Designing a minibinder against Cmr5

Let's begin with a phenylalanine. Its ring sits on a helical face of our target, the bacterial CRISPR type III-B/RAMP module-associated protein Cmr5, among methionines, small polar side chains and lysines.

Here is the target sequence: MRTLEQERAEFAWQKVQRQSDEYRNLVKSLPAMIMTNGLMQTLAFLQGKGKDHHRDLVNHIVEWLSKREMVEKGSDFKRVMEKLYGSSFQEYQRATEEVLAILRWLRQLVDATIGKS

And here is our starting minibinder, 67 residues long: MNERYLQTFSDAVERAAKKGDKKIVDAYENLDSKTGKELAKAIKAFMDGKITRKELRKAAEKFFDDL

Folding the sequences together gives this model.
């Protein structure tokens, strides 16, 4: 039986393979953006920018939230935003904490695979 | 559409700076990006009263465009 931290690490390791320097910069910046703007607005910023690395990171976050059963499996961006918009304060805060937890692993492991920029 | 998001981001940066949230300064200062580090400097200078609102928001724009 694996711990949640082991599941986060495995997921993050798989997702950071062959990612760009742009992805590395973005994933490292995202906790600061969430601190400044909150989770929903940060996801909206990324979706609006719409380049490959933005799309990849949004997809990674959404897929992880789905594995954590915080959004319905197979949710696209619209459904994720509807779920977060309709969440209680406690549900929203749990989702935010989970995104920050997966970002910690994504940030650490992207440095291990891509290196410094 | 990016222009509206830029305004929203800039508003949030200004709001955090006016509240004196020093954790925001540390968060941007520790980024591995030139525009992120410049934004941290701008937030600190704005909190110290050394730069204008317009100068702060320009630094936020450069960071946002660099993402």
């Amino acid at each position: 039986m694996r711990t949640l931290e082991q599941e986060r690490a495995e997921f993050a390791w798989q997702k950071v393979q062959r990612q760009s320097d742009e992805y590395r910069n973005l994933v490292k910046s995202l906790p600061a953006m969430i601190m400044t703007n909150g989770l929903m607005q940060t996801l909206a910023f990324l979706q609006g920018k719409g380049k490959d690395h933005h799309r990849d990171l949004v997809n990674h976050i959404v897929e992880w939230l789905s594995k954590r059963e915080m959004v319905e499996k197979g949710s696209d961006f619209k459904r994720v935003m509807e779920k977060l918009y309709g969440s209680s304060f406690q549900e929203y805060q749990r989702a935010t904490e989970e995104v920050l937890a997966i970002l910690r692993w994504l940030r650490q492991l992207v440095d291990a695979t891509i290196g410094k920029s | 559409m990016n222009e509206r998001y830029l305004q929203t981001f800039s508003d949030a940066v200004e709001r955090a700076a006016k509240k004196g949230d020093k954790k925001i300064v540390d968060a941007y200062e520790n980024l591995d990006s030139k525009t992120g580090k410049e934004l941290a400097k701008a937030i600190k200078a704005f909190m110290d009263g050394k730069i204008t609102r317009k100068e702060l928001r320009k630094a936020a724009e450069k960071f946002f465009d660099d993402l």

Every structure and binding outcome you will meet is computed, not measured.

In the starting model, the binder's first helix lays Tyr5, Thr8 and Phe9 against that ring, the target's Phe45. Its second helix covers the target's Ala32, Met35 and Thr36, while its fourth helix and tail reach the target's Ser29, Phe45 and Lys49. Each design mutates the best binder so far, which we call the reference.

Design 1. We start in the first helix with Val13 to Gln. The valine only grazes the target's Thr36. Predicted binding after this mutation is far weaker, and the binder cannot be placed reliably on the target. So slight a contact hardly explains this; perhaps the valine supports the binder's own fold in a way that a longer, polar side chain cannot.

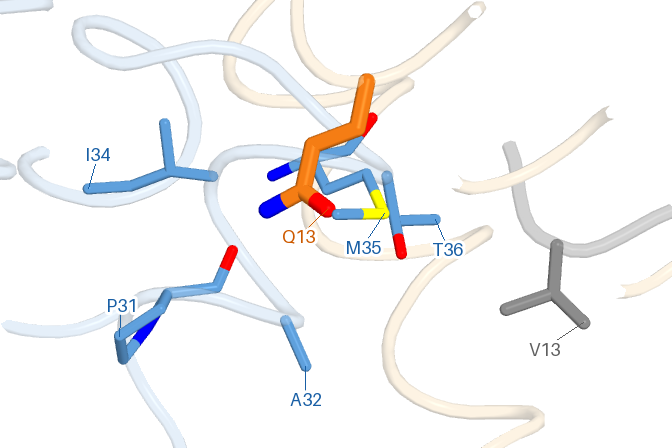
Val13 to Gln is laid onto the reference pose, with the old side chain gray, the new one orange, and target residues including Met35 and Thr36 blue. Throughout, dashed lines are the polar contacts of just the one model drawn; only those that persist from model to model count as bonds in the text.

Design 2. One turn back, we change Phe9 to Val. The phenylalanine rests against the target's Met33 and Phe45. Modelled binding to the target is preserved, and we keep the reference. Valine still meets Phe45 and trades Met33 for the target's Asn37, while the binder's far end gains backbone hydrogen bonds. A large ring seems dispensable here in this pose.

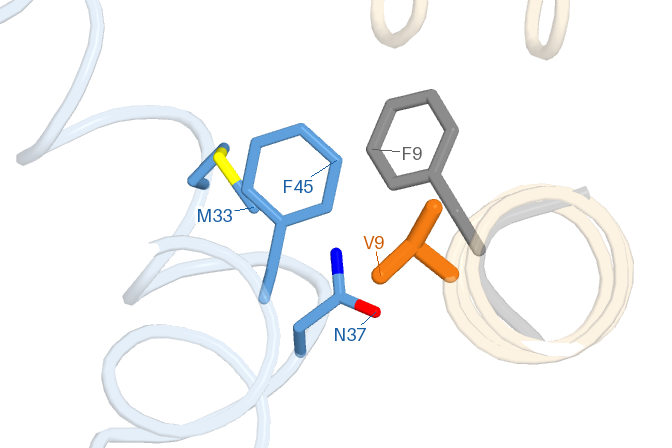
Phe9 to Val is shown with the target's Met33, Asn37 and Phe45.

Design 3. Now take Phe9 to Thr, replacing the same ring beside the target's Met33 and Phe45. This variant's predicted affinity is similar to that of the reference, which stays. Threonine keeps both contacts, and its backbone hydrogen-bonds to the target's Asn37. Elsewhere, the binder's Ala16 replaces Ala12 against the target's Thr36 and a salt bridge disappears, so gains and losses may cancel.

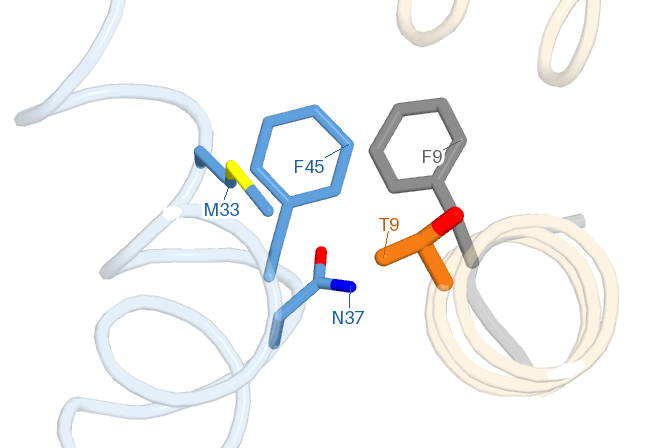
Phe9 to Thr appears beside the target's Met33, Asn37 and Phe45.

Design 4. Over in the fourth helix, we have Phe64 to Tyr. The phenylalanine lies against the target's Phe45 and Lys49, and its backbone hydrogen-bonds to that lysine. Binding after the mutation is predicted to be weaker. Tyrosine touches both residues, but the hydrogen bond is gone. Accommodating the added hydroxyl may nudge the backbone out of position.

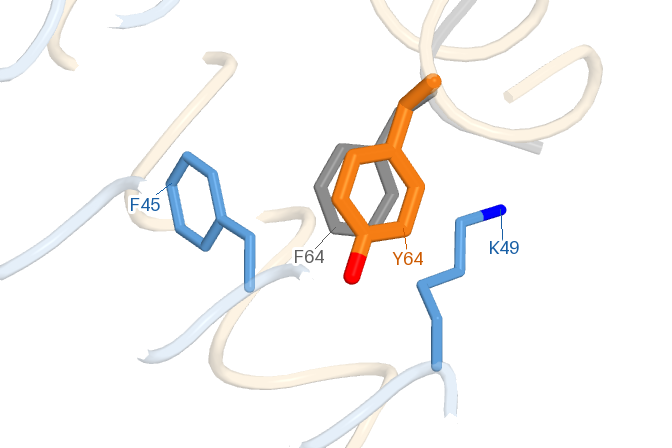
Phe64 to Tyr is drawn with the target's Phe45 and Lys49.

Design 5. Two mutations come together in the second helix, Lys23 to Phe and Tyr28 to Gln. The lysine just brushes the target's Met35, while the tyrosine sits on the target's Ala32 and hydrogen-bonds to its Thr36. Computed binding under this pair is severely impaired, and no dependable arrangement emerges. Losing the tyrosine's contacts is a plausible cause, though this design cannot separate the two changes.

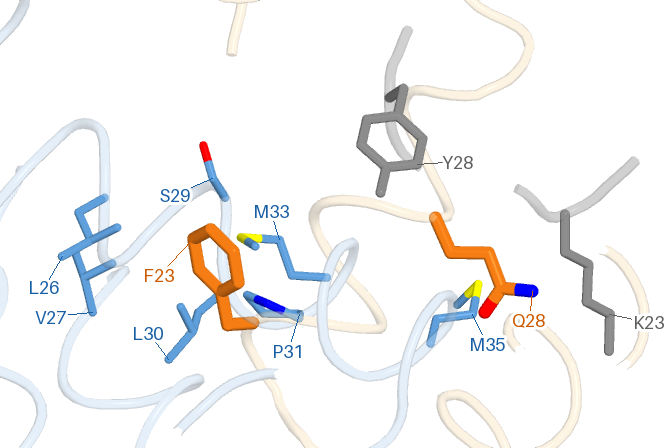
Lys23 to Phe and Tyr28 to Gln are laid onto the reference pose, with the target's Ser29, Pro31, Met33 and Met35.

Design 6. Here is Tyr28 to Asn alone, at the position facing the target's Ala32 and Thr36. Against the reference, predicted affinity is far lower, again without a trustworthy pose. Asparagine can form hydrogen bonds, but it is probably too short to reach as tyrosine does, and it has no ring to cover the alanine.

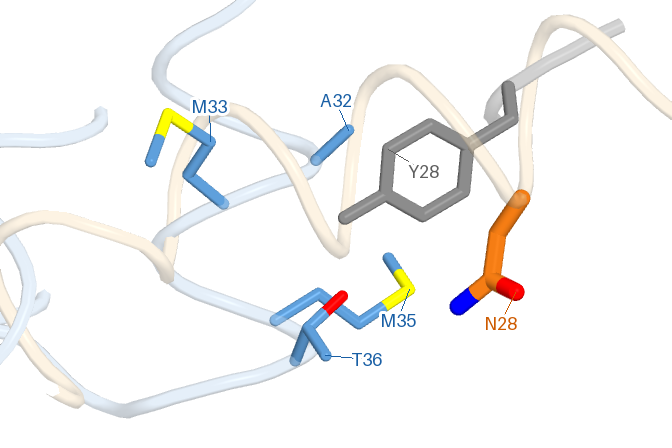
Tyr28 to Asn is overlaid on the reference pose near the target's Ala32, Met35 and Thr36.

Design 7. Next is Asp65 to Gln, in the fourth helix, where the aspartate makes only glancing contact with the target's Lys49. Modelled binding after this change is weaker. Glutamine finds no lasting partner, although the binder's Tyr5 gains a hydrogen bond to the backbone of the target's Ala44. A negative charge near a lysine may help even without close contact.

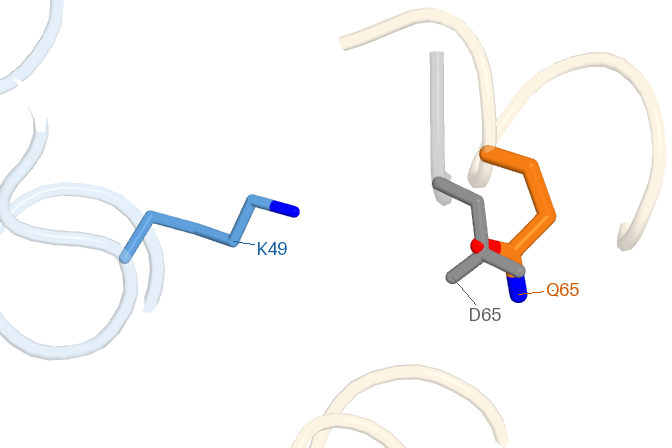
Asp65 to Gln is shown with the target's Lys49.

Design 8. We combine Asp32 to Phe with Phe64 to His. The aspartate, in a loop, forms a salt bridge with the target's Arg24, and the phenylalanine meets the target's Phe45 and Lys49. Binding to the target is predicted to be impaired. The new Phe32 merely skims the target's Lys28, and His64 keeps Phe45 but lets go of Lys49. Either the lost charge pair or the smaller, more polar ring could be responsible.

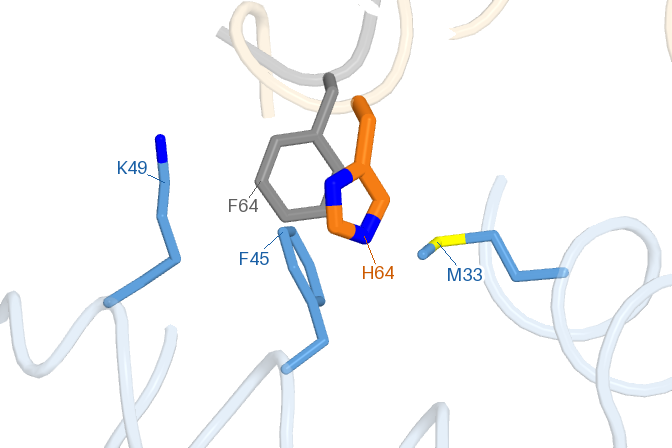
Phe64 to His appears with the target's Met33, Phe45 and Lys49.

Design 9. Consider Phe9 to Arg, which puts a charge where the ring touches the target's Met33 and Phe45. Expected affinity is about level with the reference, so the phenylalanine stays. Arginine holds both contacts and adds the target's Asn37, plausibly because its long carbon stem substitutes for the ring. Other contacts come and go with no evident net benefit.

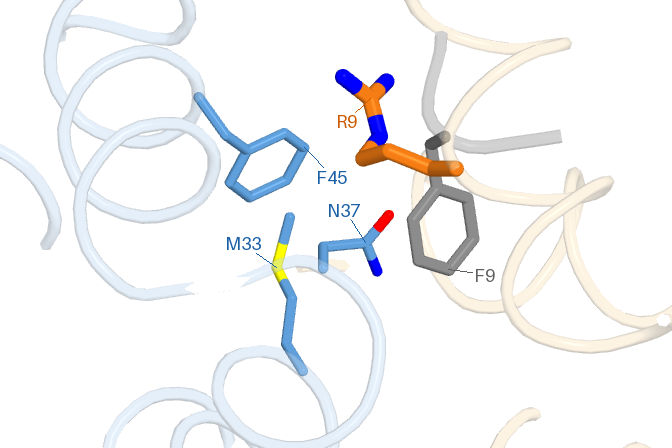
Phe9 to Arg is drawn among the target's Met33, Asn37 and Phe45.

Design 10. Near the amino terminus, we make Asn2 to Asp and Tyr5 to Gln. The asparagine hardly reaches the target's Gly48 and Lys49; the tyrosine spreads over its Ala44, Phe45 and Gly48. Predicted binding after these mutations is weaker. Asp2 has no stable contact, and Gln5 retains only Phe45. Reduced nonpolar coverage at position 5 is a reasonable suspect, but the new charge could contribute.

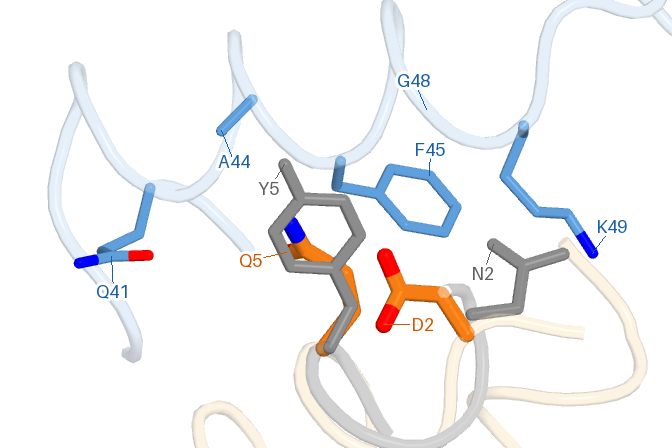
Asn2 to Asp and Tyr5 to Gln are shown with the target's Ala44, Phe45, Gly48 and Lys49.

Design 11. Now we pair Leu31 to Gln, in a loop, with Phe63 to Ala, in the fourth helix. Both original side chains lean on the target's Ser29. Modelled binding is greatly impaired, and the binder's placement becomes uncertain. These hydrophobic residues may brace the binder as well as cover the target, and we cannot tell which loss matters more.

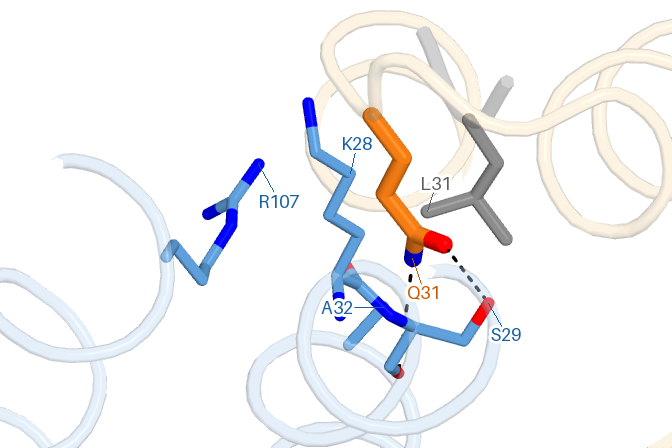
Leu31 to Gln is laid onto the reference pose beside the target's Lys28, Ser29 and Ala32.

Design 12. Two neighbours change, Phe63 to Val and Phe64 to Tyr. The first ring touches the target's Ser29, the second its Phe45 and Lys49. This variant's computed affinity is far below the reference's, with no convincing pose. The tyrosine alone carries a milder penalty in design 4, which suggests that shrinking position 63 adds damage.

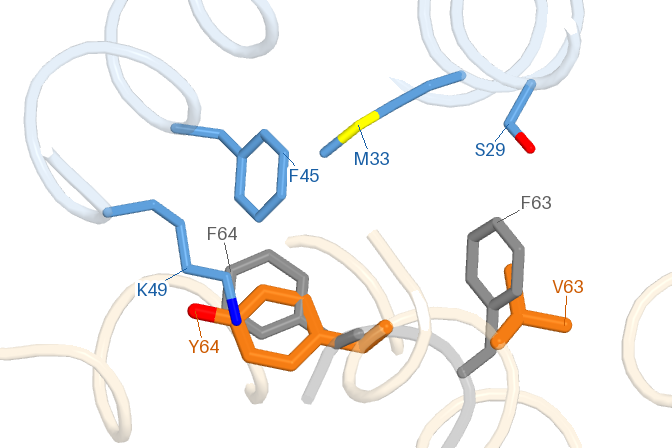
Phe63 to Val and Phe64 to Tyr are overlaid on the reference pose with the target's Ser29, Met33, Phe45 and Lys49.

Design 13. Phe9 to Tyr and Phe63 to Tyr each add a hydroxyl, one to the ring on the target's Met33 and Phe45, the other to the ring on its Ser29. Binding afterwards is predicted to be much weaker. Tyr9 hydrogen-bonds to the backbone of the target's Gln41, and Tyr63 to Ser29. However, the binder's Phe64 leaves Phe45, and its Tyr5 leaves the target's Ala44 and Gly48. The new bonds apparently fail to repay the lost packing, though neither mutation can be singled out.

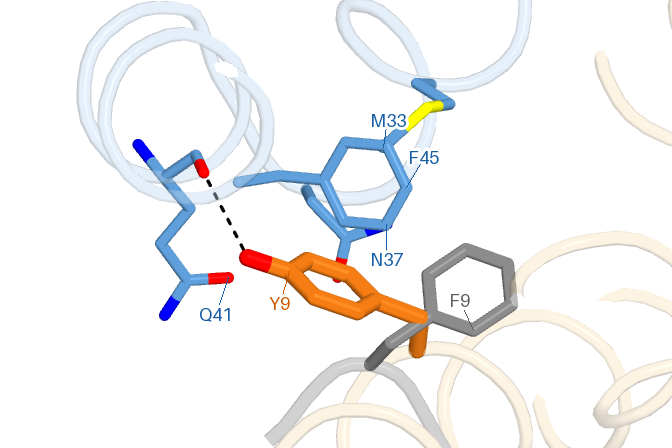
Phe9 to Tyr appears with the target's Met33, Asn37, Gln41 and Phe45.

Design 14. Back in the second helix, we try Lys23 to Trp and Ile24 to Trp. The lysine grazes the target's Met35, and the isoleucine nestles against its Met35 and Thr36. Predicted binding under these mutations is badly impaired. The binder shifts, and neither tryptophan holds a consistent contact with the target. Together they are probably too bulky for the original fit.

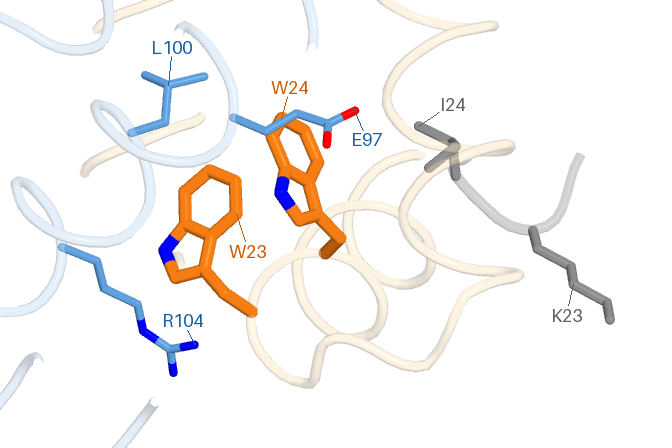
Lys23 to Trp and Ile24 to Trp are shown with the reference laid onto the new pose, near the target's Glu97, Leu100 and Arg104.

Design 15. We change Thr8 to Ser in the first helix and Leu67 to Glu at the tail. The threonine contacts the target's Gln41 and Phe45, the leucine its Leu26, Met33 and Lys49. Predicted affinity is higher, and this design, with both mutations, becomes the reference. Ser8 hydrogen-bonds to the target's Asn37 and Gln41. Glu67 hydrogen-bonds to the target's Ser29, lies against its Phe45, and uses its own backbone to bond to the target's His54. The first helix also changes partners, with Tyr5 moving onto Met33 and Asn37. Better pairing with the site's polar groups may explain the gain, but we cannot divide the credit.

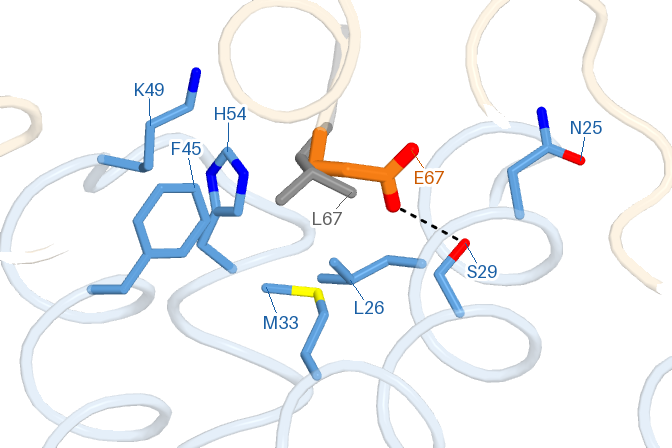
Leu67 to Glu is drawn with target residues including Leu26, Ser29, Phe45, Lys49 and His54.

Design 16. On this new reference we make Phe9 to Gln. The ring now rests on the target's Thr36. Computed binding after the mutation is far weaker. Glutamine touches the target's Phe45 and hydrogen-bonds to its Asn37 and the backbone of its Gln41, while the binder's Tyr5 loses the target's Met33 and Asn37. Position 9 tolerates several replacements in the starting design, so the trouble may be specific to this arrangement, where glutamine seems to compete with Tyr5.

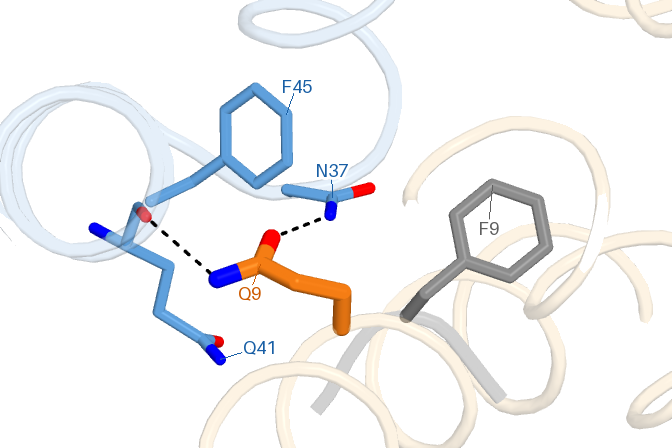
Phe9 to Gln is shown with the reference laid onto the new pose, beside the target's Asn37, Gln41 and Phe45.

Design 17. Next comes Tyr5 to Leu. In the reference, the tyrosine touches the target's Met33, Asn37, Gln41, Thr42 and Phe45, hydrogen-bonding to Thr42 and, through its backbone, to Asn37. Modelled binding to the target is improved, and we carry the leucine forward. It keeps the backbone bond and the packing against Asn37 and Phe45. The binder's Ser8 loses its bond to Asn37, but its Ile24 picks up the target's Met35, and its Phe63 picks up Met33. A smaller hydrophobic side chain may let the other helices settle closer.

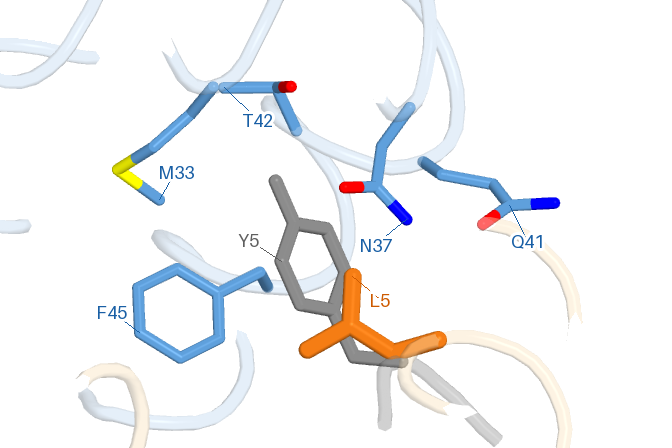
Tyr5 to Leu appears with the target's Met33, Asn37, Gln41, Thr42 and Phe45.

Design 18. We turn to Phe64 to Asp. In the current reference, this ring lies against the target's Met33 and Phe45. The variant's predicted affinity is far lower, and no reliable complex emerges. A short, charged side chain probably leaves that greasy patch uncovered and is costly to bury.

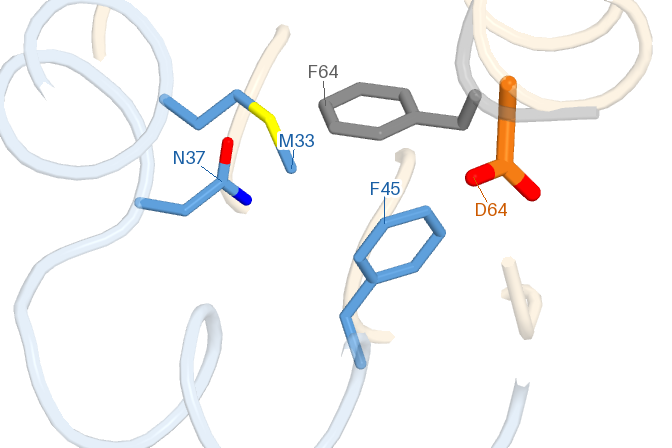
Phe64 to Asp is laid onto the reference pose with the target's Met33, Asn37 and Phe45.

Our best binder is therefore design 17, carrying Tyr5 to Leu, Thr8 to Ser and Leu67 to Glu. It is predicted to bind far better than the starting design, and its interface is modelled with confidence.

Here is its sequence: MNERLLQSFSDAVERAAKKGDKKIVDAYENLDSKTGKELAKAIKAFMDGKITRKELRKAAEKFFDDE

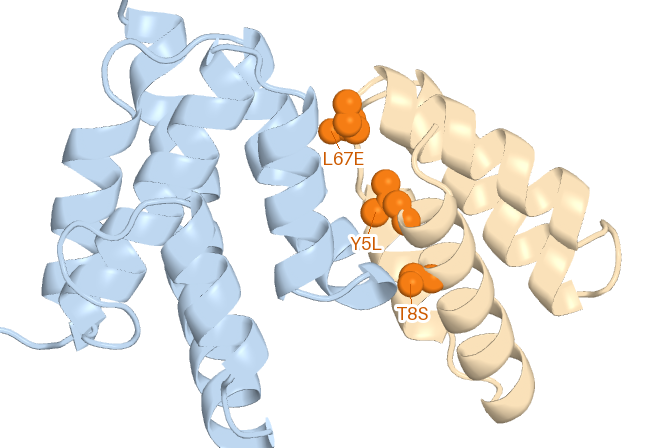
The whole final complex shows the target in pale blue and the binder in pale orange, with the side chains of Leu5, Ser8 and Glu67 as orange spheres.

So what does Cmr5 want from a binder? Around the target's Met33 and Phe45, the predictions favor hydrophobic side chains: leucine at binder position 5 and phenylalanines at 63 and 64, although position 63 is never changed alone. Over the target's Ala32, Met35 and Thr36, they favor keeping the binder's Tyr28, which supplies both a ring and a hydrogen bond, with compact Ile24 and Ala27 alongside. At the polar margins, they favor the binder's Ser8 and Glu67 as a pair, bonding to the target's Gln41, Ser29 and His54.

They also favor retaining the binder's Val13 and Asp65, despite their faint starting contacts, and its Phe9, whose tolerance of change may depend on the pose. They argue against more polar replacements at 64, amides at 28 and paired tryptophans at 23 and 24. And when a mutation offers you a new hydrogen bond, look at what it displaces, because in these models an added bond can come with lost packing and much weaker predicted binding.